Scientist: The target is a bacterial polymerase nucleotidyl transferase domain-containing protein.

Target sequence: MSSVLQRRKAQQAELIALGRQFAERAKAALGAVTVWVYGSVARGDFNVWSDVDVLLVAARLPEDPLERFRLLIHLAPPGVEPKGYTEAEFRRFLQQRKAQVLAMLRPRILLVDDLHLEAQLSKAMDARP

Starting minibinder: MKKSSRDAEREALLAQIRIQRKRIRKIEEELENSDGNDDEAYELAFQLYKRMRKLRELEEKLKRI

Co-folded model of the target and the binder:
Amino acid sequence: MSSVLQRRKAQQAELIALGRQFAERAKAALGAVTVWVYGSVARGDFNVWSDVDVLLVAARLPEDPLERFRLLIHLAPPGVEPKGYTEAEFRRFLQQRKAQVLAMLRPRILLVDDLHLEAQLSKAMDARP
Amino acid sequence: MKKSSRDAEREALLAQIRIQRKRIRKIEEELENSDGNDDEAYELAFQLYKRMRKLRELEEKLKRI
Repeated sequence: MSSVLQRRKAQQAELIALGRQFAERAKAALGAVTVWVYGSVARGDFNVWSDVDVLLVAARLPEDPLERFRLLIHLAPPGVEPKGYTEAEFRRFLQQRKAQVLAMLRPRILLVDDLHLEAQLSKAMDARP
Repeated sequence: MKKSSRDAEREALLAQIRIQRKRIRKIEEELENSDGNDDEAYELAFQLYKRMRKLRELEEKLKRI
């Protein structure tokens, strides 16, 4: 077995664990949430400079972009780059099949799904030939 | 004449700083041209804050070498 492949899997697992730590903090602070890892960590093509990209969905978040960013960064361990949508925003994006959102989450790693959004996202992914 | 390892690291940091500044300028231009689509404004603001944070980190690292 290649030692490079084992090292890459171990590194990915460590990065995913940071995302899970964010998800735990987000759930404690915000209640029911859905959180995915996306980006290079989900794809497996990360490097030593890569942050762990996480997408959070929650029922309520600040509307102001700077306040939302500050809230999410406060919950993030070092190396995690959080992005957040409200549940209403995310469901709208799926209904509209917004290509940027669907592409961002292909591939993705589900960390927690209190809002039951994974099935709806998967359905939107399958409806695009 | 070959450059030292520290000179090569400095050049790489300067290149990264230039890339981030160019990206920030493009985002600022896109924000000026935005017609108030709240979803688009949020995406641009997120990218701007992310790039500004990265630029600050690179500049601090450059001061140390």

All structures and binding outcomes here are computed predictions, not laboratory measurements.

Is the binder predicted to be worse with threonine in place of Asp39 and tryptophan in place of Tyr49, both on its second helix?

Colleague: The starting design has no reliable pose, so neither residue has known partners. Yes, predicted binding is worse. The variant has no reliable pose either, so contacts cannot explain why.

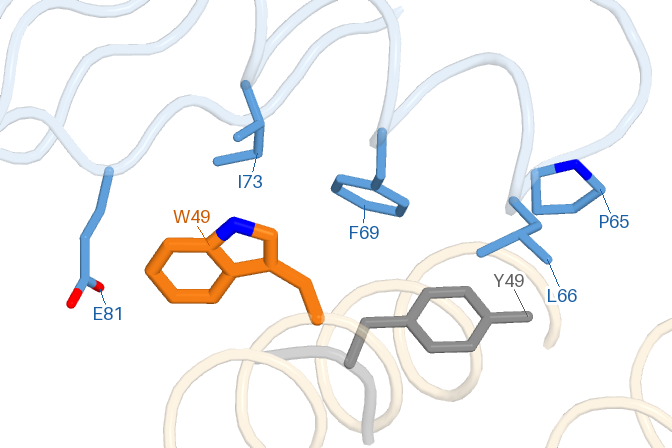
Tryptophan in place of binder Tyr49 near target Pro65, Leu66 and Phe69, with the old side chain gray, the new one orange and target residues blue. These views use one predicted model apiece and draw its polar contacts as dashes; only those that persist from model to model count as bonds in the text.

Scientist: Suppose the starting design had methionine in place of Tyr42 and histidine in place of Glu43. Would the model make it a poorer binder?

Colleague: Yes, it is predicted to be a poorer one. The same helix gives up an aromatic ring and a negative charge, but its position on the target remains uncertain.

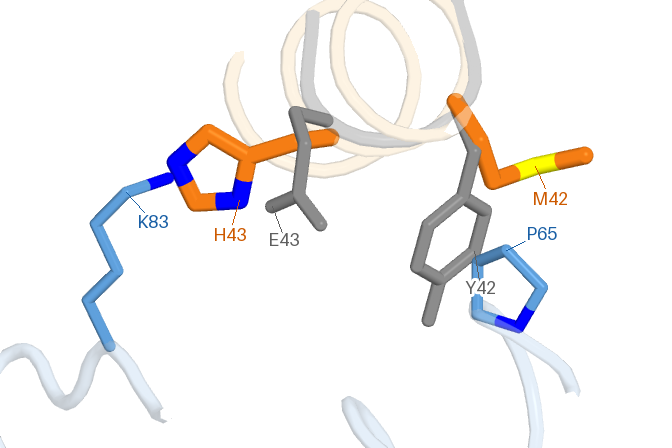
Methionine and histidine in place of binder Tyr42 and Glu43, overlaid near target Pro65 and Lys83.

Scientist: What happens with valine in place of Glu43, tyrosine in place of Phe46 and tryptophan in place of Tyr49?

Colleague: Predicted binding decreases. With no trustworthy pose before or after, I can't separate the lost charge from the larger rings.

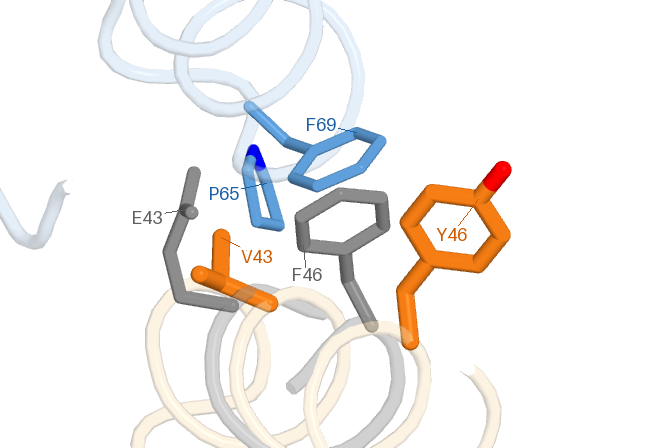
Valine and tyrosine in place of binder Glu43 and Phe46, overlaid near target Pro65 and Phe69.

Scientist: Is glutamate in place of Tyr49, alone, an improvement on the starting design?

Colleague: No, it's a predicted step backward. Trading a ring for a charge may remove useful nonpolar surface, though no dependable pose supports that idea.

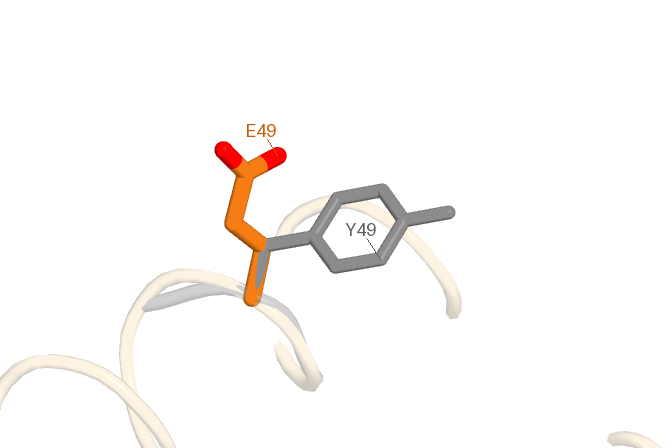
Glutamate in place of binder Tyr49, overlaid, with no target residue close enough to draw.

Scientist: Is a variant with methionine in place of Glu43 and histidine in place of Tyr49 predicted to bind less well?

Colleague: Yes, less well in the model, and again without a settled pose to interpret. The starting design remains the best so far.

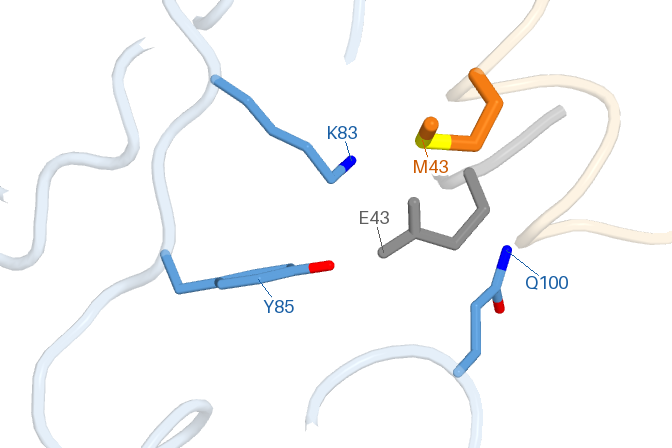
Methionine in place of binder Glu43, near target Lys83, Tyr85 and Gln100.

Scientist: Judge phenylalanine in place of Leu58, farther along the second helix and also without known partners. Does computed binding drop?

Colleague: No, predicted binding climbs, and a confident pose appears. Phe58 rests against the target's Trp49, in a loop. Its flat ring probably fits that tryptophan better than branched leucine does, helping to anchor the helix. This becomes the best design so far.

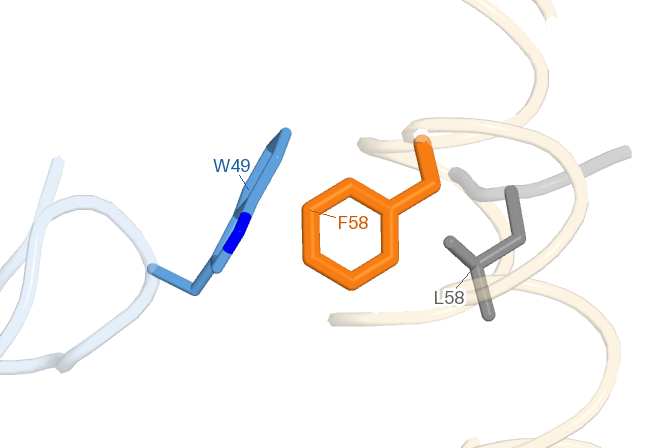
Phenylalanine in place of binder Leu58, beside target Trp49.

Scientist: Is that design worse with tyrosine in place of Phe46 and leucine in place of Lys54?

Colleague: Phe46 lies against target Pro82 and Lys83. Lys54 forms a salt bridge with target Asp51 and a hydrogen bond to the backbone of target Trp49. Yes, predicted binding is far worse, and the pose becomes uncertain. Leucine can make neither polar interaction, and tyrosine's hydroxyl may be awkward to bury. Either could be responsible.

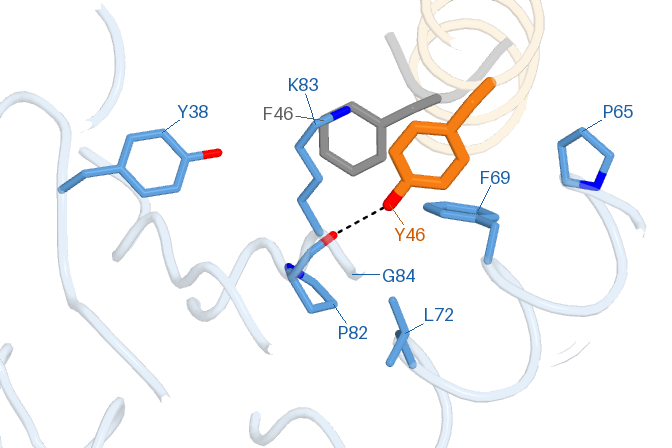
Tyrosine in place of binder Phe46, near target Phe69, Pro82 and Lys83.

Scientist: Suppose the only mutation were leucine in place of Phe46, at that contact with target Pro82 and Lys83. Would the binder be poorer in the model?

Colleague: Yes, far poorer by prediction, with no reliable pose. Leucine is hydrophobic too, so the site seems to need the ring's size and flat shape as well.

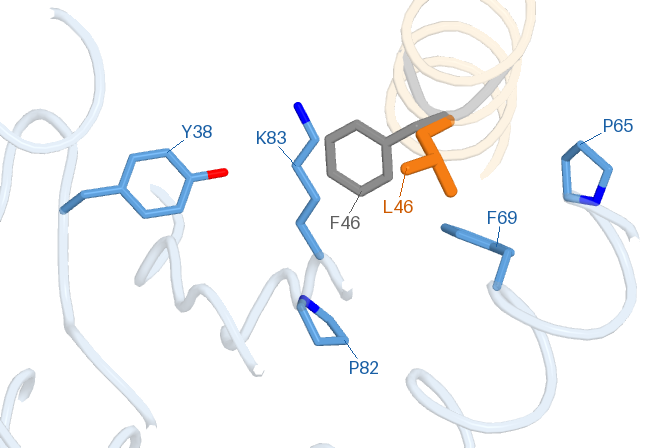
Leucine in place of binder Phe46, overlaid near target Phe69, Pro82 and Lys83.

Scientist: What happens with tryptophan in place of Phe58, which sits against the target's Trp49?

Colleague: Predicted binding decreases. The new tryptophan makes no lasting target contact, while binder Ala12 comes against target Trp49. Binder Lys50 loses its salt bridge with target Asp53, and Lys54 its backbone hydrogen bond. Binder Glu57 no longer sits near the like-charged target Asp51, but that evidently doesn't compensate. The larger ring probably fits poorly, so Phe58 stays.

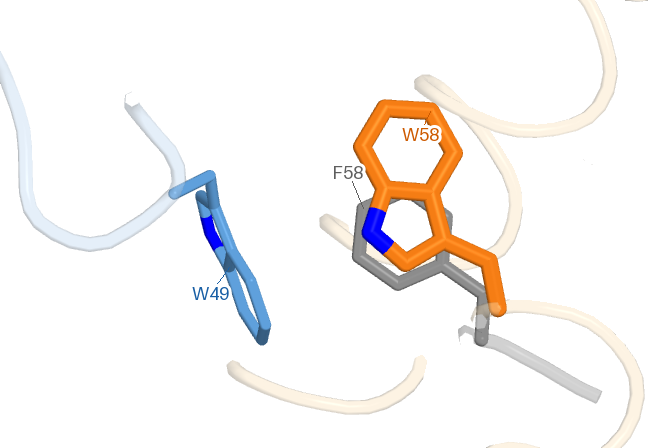
Tryptophan in place of binder Phe58, with target Trp49.

Scientist: Is it an improvement to have valine in place of Glu43, isoleucine in place of Phe46 and glutamine in place of Tyr49?

Colleague: Glu43 forms a salt bridge with target Lys83, and both hydrogen-bonds to and leans on target Tyr85. Phe46 covers target Pro82 and Lys83, and Tyr49 meets target Pro65, Leu66 and Phe69. No, it's a large predicted step backward, leaving no dependable pose. Losing the charge and both rings probably strips the middle of the interface, though their shares can't be separated.

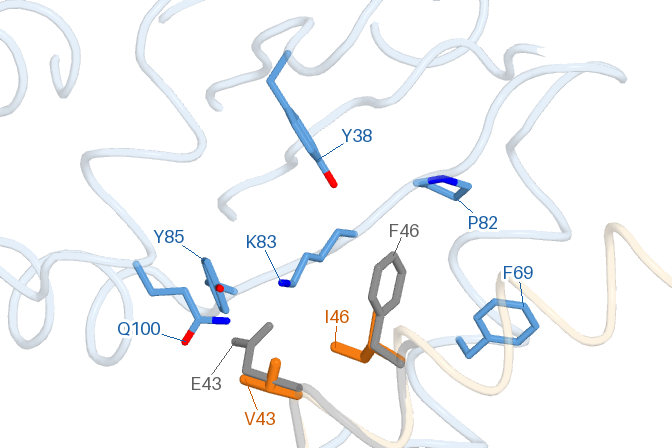
Valine and isoleucine in place of binder Glu43 and Phe46, overlaid near target Pro82, Lys83 and Tyr85.

Scientist: Is a variant with tryptophan in place of Ala45 and arginine in place of Glu57 expected to bind less well?

Colleague: Ala45 touches target Pro65, and Glu57 sits close to target Asp51, negative against negative. No, it is predicted to bind far better. Trp45 still touches Pro65, while Arg57 forms salt bridges with target Asp51 and Glu81. Turning repulsion into attraction is a plausible explanation, though the tryptophan may contribute. Both mutations enter the best design so far.

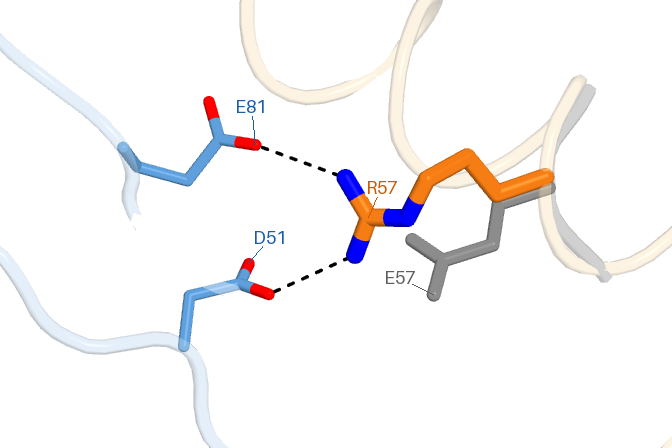
Arginine in place of binder Glu57, near target Asp51 and Glu81.

Scientist: Judge leucine in place of Glu9 and glutamate in place of Ala12, on the first helix, plus lysine in place of Trp45. Does modelled binding drop?

Colleague: Glu9 has no consistent partner, Ala12 grazes target Trp49, and Trp45 rests on target Pro65. No, predicted binding climbs. Leu9 brushes target Trp49, Glu12 lies against it, and Lys45 keeps the Pro65 contact. Fuller coverage of the target's tryptophan may help, but no mutation can be credited alone. Position 45 apparently doesn't require a ring. All three are carried forward.

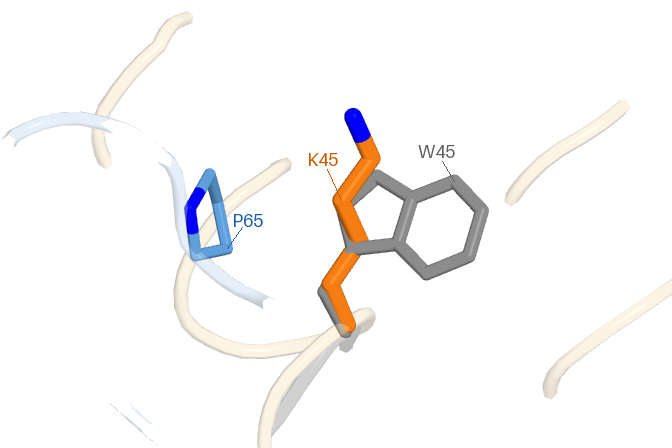
Lysine in place of binder Trp45, beside target Pro65.

Scientist: Is this new design worse with alanine in place of Ser4, serine in place of Glu43 and leucine in place of Phe46?

Colleague: Ser4 has no regular target contact. Glu43 holds target Lys83 and Tyr85, and Phe46 now touches target Phe69 as well as Pro82 and Lys83. Yes, predicted binding is far worse, and no pose is convincing. Leucine at 46 may be enough, given its earlier effect, and serine also gives up the salt bridge.

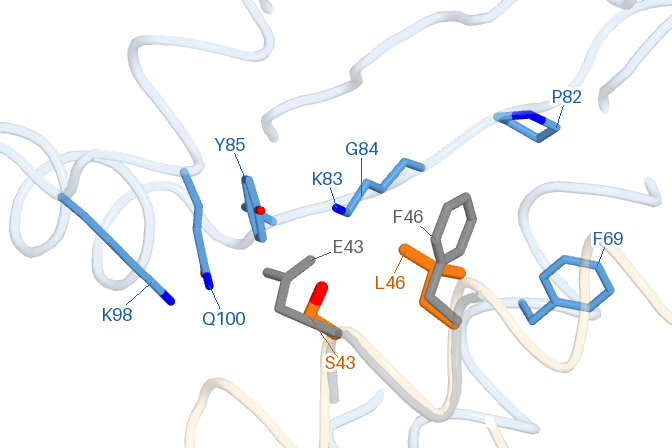
Serine and leucine in place of binder Glu43 and Phe46, overlaid near target Phe69, Lys83 and Tyr85.

Scientist: Suppose it had glutamate in place of Leu9, valine in place of Tyr42 and glutamine in place of Arg53. Would it be poorer?

Colleague: Leu9 only skims target Trp49. Tyr42 nestles against target Pro65, Arg68 and Tyr85 and hydrogen-bonds to the backbone of target Gly84. Arg53 lies along target Phe69 and Ile73 and pairs with target Glu81. Yes, far poorer in the model, with the pose in doubt. Valine lacks tyrosine's reach and hydroxyl, and glutamine lacks arginine's charge. Those losses probably outweigh the change at 9.

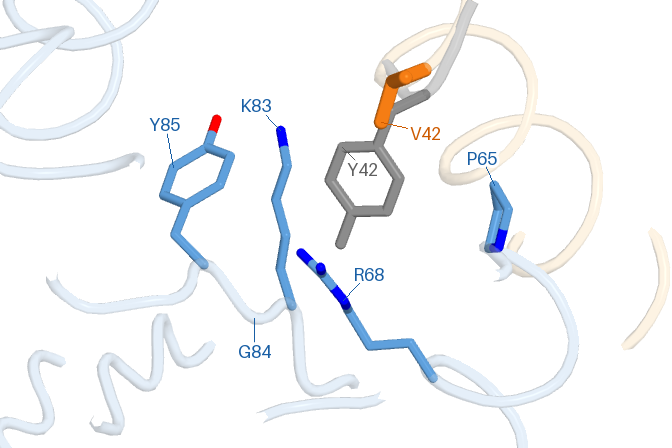
Valine in place of binder Tyr42, overlaid near target Pro65, Arg68, Gly84 and Tyr85.

Scientist: What happens with arginine in place of Lys3, serine in place of Glu43 and methionine in place of Lys50?

Colleague: Lys3 has no lasting partner, Glu43 engages target Lys83 and Tyr85, and Lys50 pairs with target Asp53 while lying against target Glu81. Predicted binding decreases sharply, and the pose shifts. Arg3 and Ser43 make no stable contact, while Met50 meets target Phe69, Ile73 and Glu81. Binder Phe46 and Tyr49 gain nonpolar contacts, but binder Asp39 lets go of target Arg92 and Phe93. The lost salt bridges may have held the helix in register.

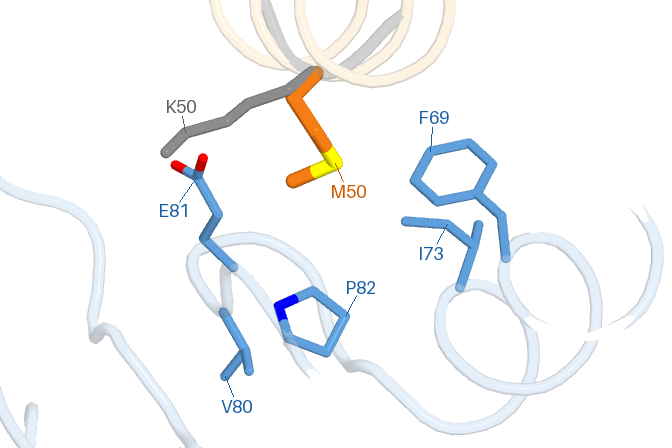
Methionine in place of binder Lys50, overlaid near target Phe69, Ile73 and Glu81.

Scientist: Is leucine in place of Phe46, alone, an improvement on the current best design, where the ring meets target Phe69, Pro82 and Lys83?

Colleague: No, it's a large predicted step backward, and the pose is again unreliable. The gains elsewhere apparently don't make this ring dispensable.

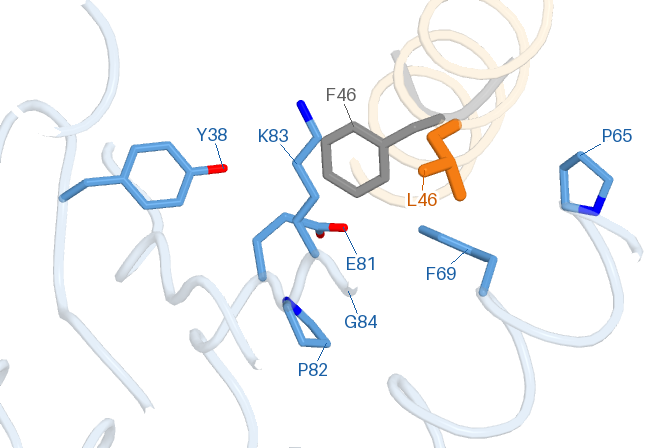
Leucine in place of binder Phe46, overlaid near target Pro65, Phe69, Pro82 and Lys83.

Scientist: Is the design predicted to bind less well with tryptophan in place of Asp39, tyrosine in place of Lys50 and tryptophan in place of Lys54?

Colleague: Asp39 pairs with target Arg92 and touches target Phe93. Lys50 and Lys54 pair with target Asp53 and Asp51, respectively. Yes, far less well by prediction, in a shifted pose. The rings do find partners on the target: Trp39 meets Tyr85, Phe93, Gln100 and Val101, Tyr50 meets Phe69, Ile73, Glu81 and Pro82, and Trp54 meets Asp51 and Glu81. Each even makes a hydrogen bond. But the original salt bridges are gone, and binder Phe46 leaves target Pro82. Extra bulk seems a poor substitute for matched charges.

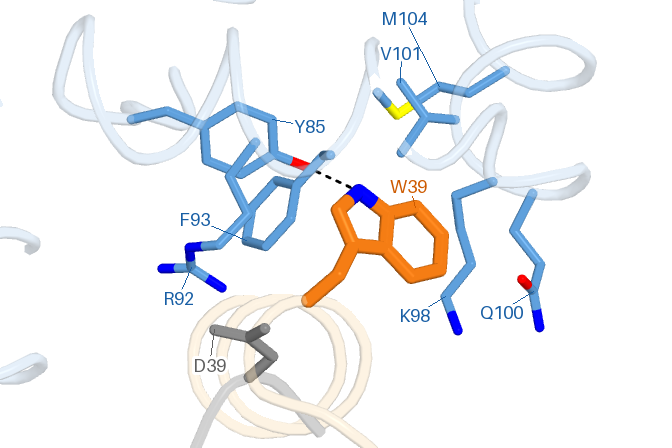
Tryptophan in place of binder Asp39, near target Tyr85, Phe93, Gln100 and Val101.

Scientist: Judge glutamate in place of Asp39, arginine in place of Tyr42 and tryptophan in place of Tyr49. Does computed binding drop?

Colleague: Asp39 pairs with target Arg92, Tyr42 sits among target Pro65, Arg68 and Tyr85, and Tyr49 covers target Pro65, Leu66 and Phe69. Yes, predicted binding drops steeply, and the model can't place the binder reliably. Arginine at 42 might be repelled by target Arg68, although the longer acid or larger ring could also misfit.

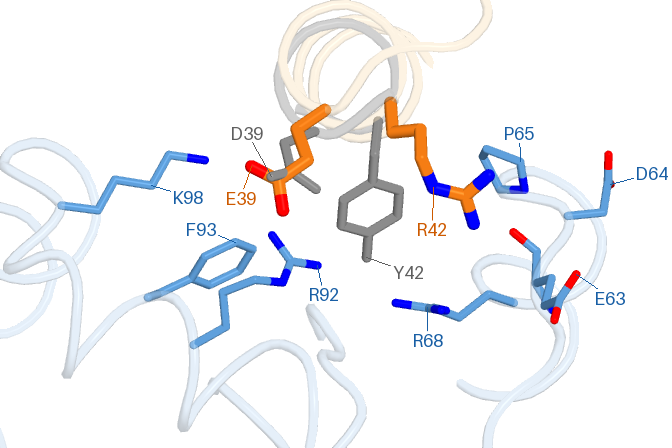
Glutamate and arginine in place of binder Asp39 and Tyr42, overlaid near target Pro65, Arg68 and Arg92.

Scientist: Is the binder expected to be worse with tryptophan in place of Leu9, methionine in place of Leu13 and lysine in place of Glu43?

Colleague: Leu9 brushes target Trp49, Leu13 presses on it, and Glu43 holds target Lys83 and Tyr85. Yes, predicted binding is far worse, with no secure pose. Lysine at 43 would face the like-charged Lys83, a plausible cause, though the first-helix mutations may also disturb the packing.

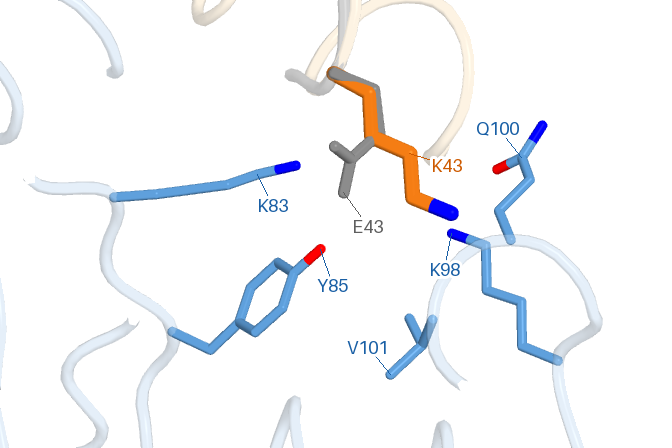
Lysine in place of binder Glu43, overlaid near target Lys83, Tyr85 and Lys98.

Scientist: Which design is best overall?

Colleague: The one with leucine in place of Glu9, glutamate in place of Ala12, lysine in place of Ala45, arginine in place of Glu57 and phenylalanine in place of Leu58. It has a confident modelled interface and is predicted to bind far better than the start.

Final sequence: MKKSSRDALREELLAQIRIQRKRIRKIEEELENSDGNDDEAYELKFQLYKRMRKLRRFEEKLKRI

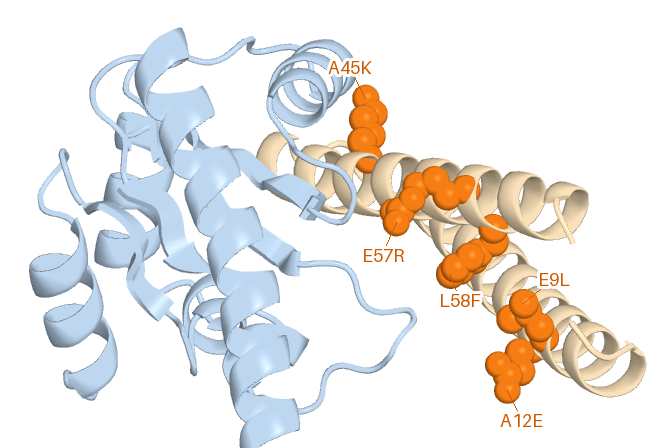
The whole final complex, with the target pale blue, the binder pale orange and side chains that differ from the start as orange spheres.

Scientist: What does this target want from a binder?

Colleague: The predictions favor a helix with well-fitted rings and matched charges. The clearest evidence, from single mutations, is for phenylalanine at binder 46, against target Phe69, Pro82 and Lys83, and at 58, against target Trp49. Binder Glu12, Leu13 and Gln16 also pack on that tryptophan. Binder Tyr42 and Tyr49 cover the area around target Pro65, while position 45 tolerates quite different side chains.

The charge pattern rests on combined mutations, so it is less certain. The predictions favor acids at binder 39 and 43, facing target Arg92 and Lys83. They favor lysine or arginine at 50, 53, 54 and 57, facing the target's acidic Asp51, Asp53 and Glu81. They disfavor leucine at 46, tryptophan at 58, like charges facing each other, and trading salt bridges for nonpolar bulk.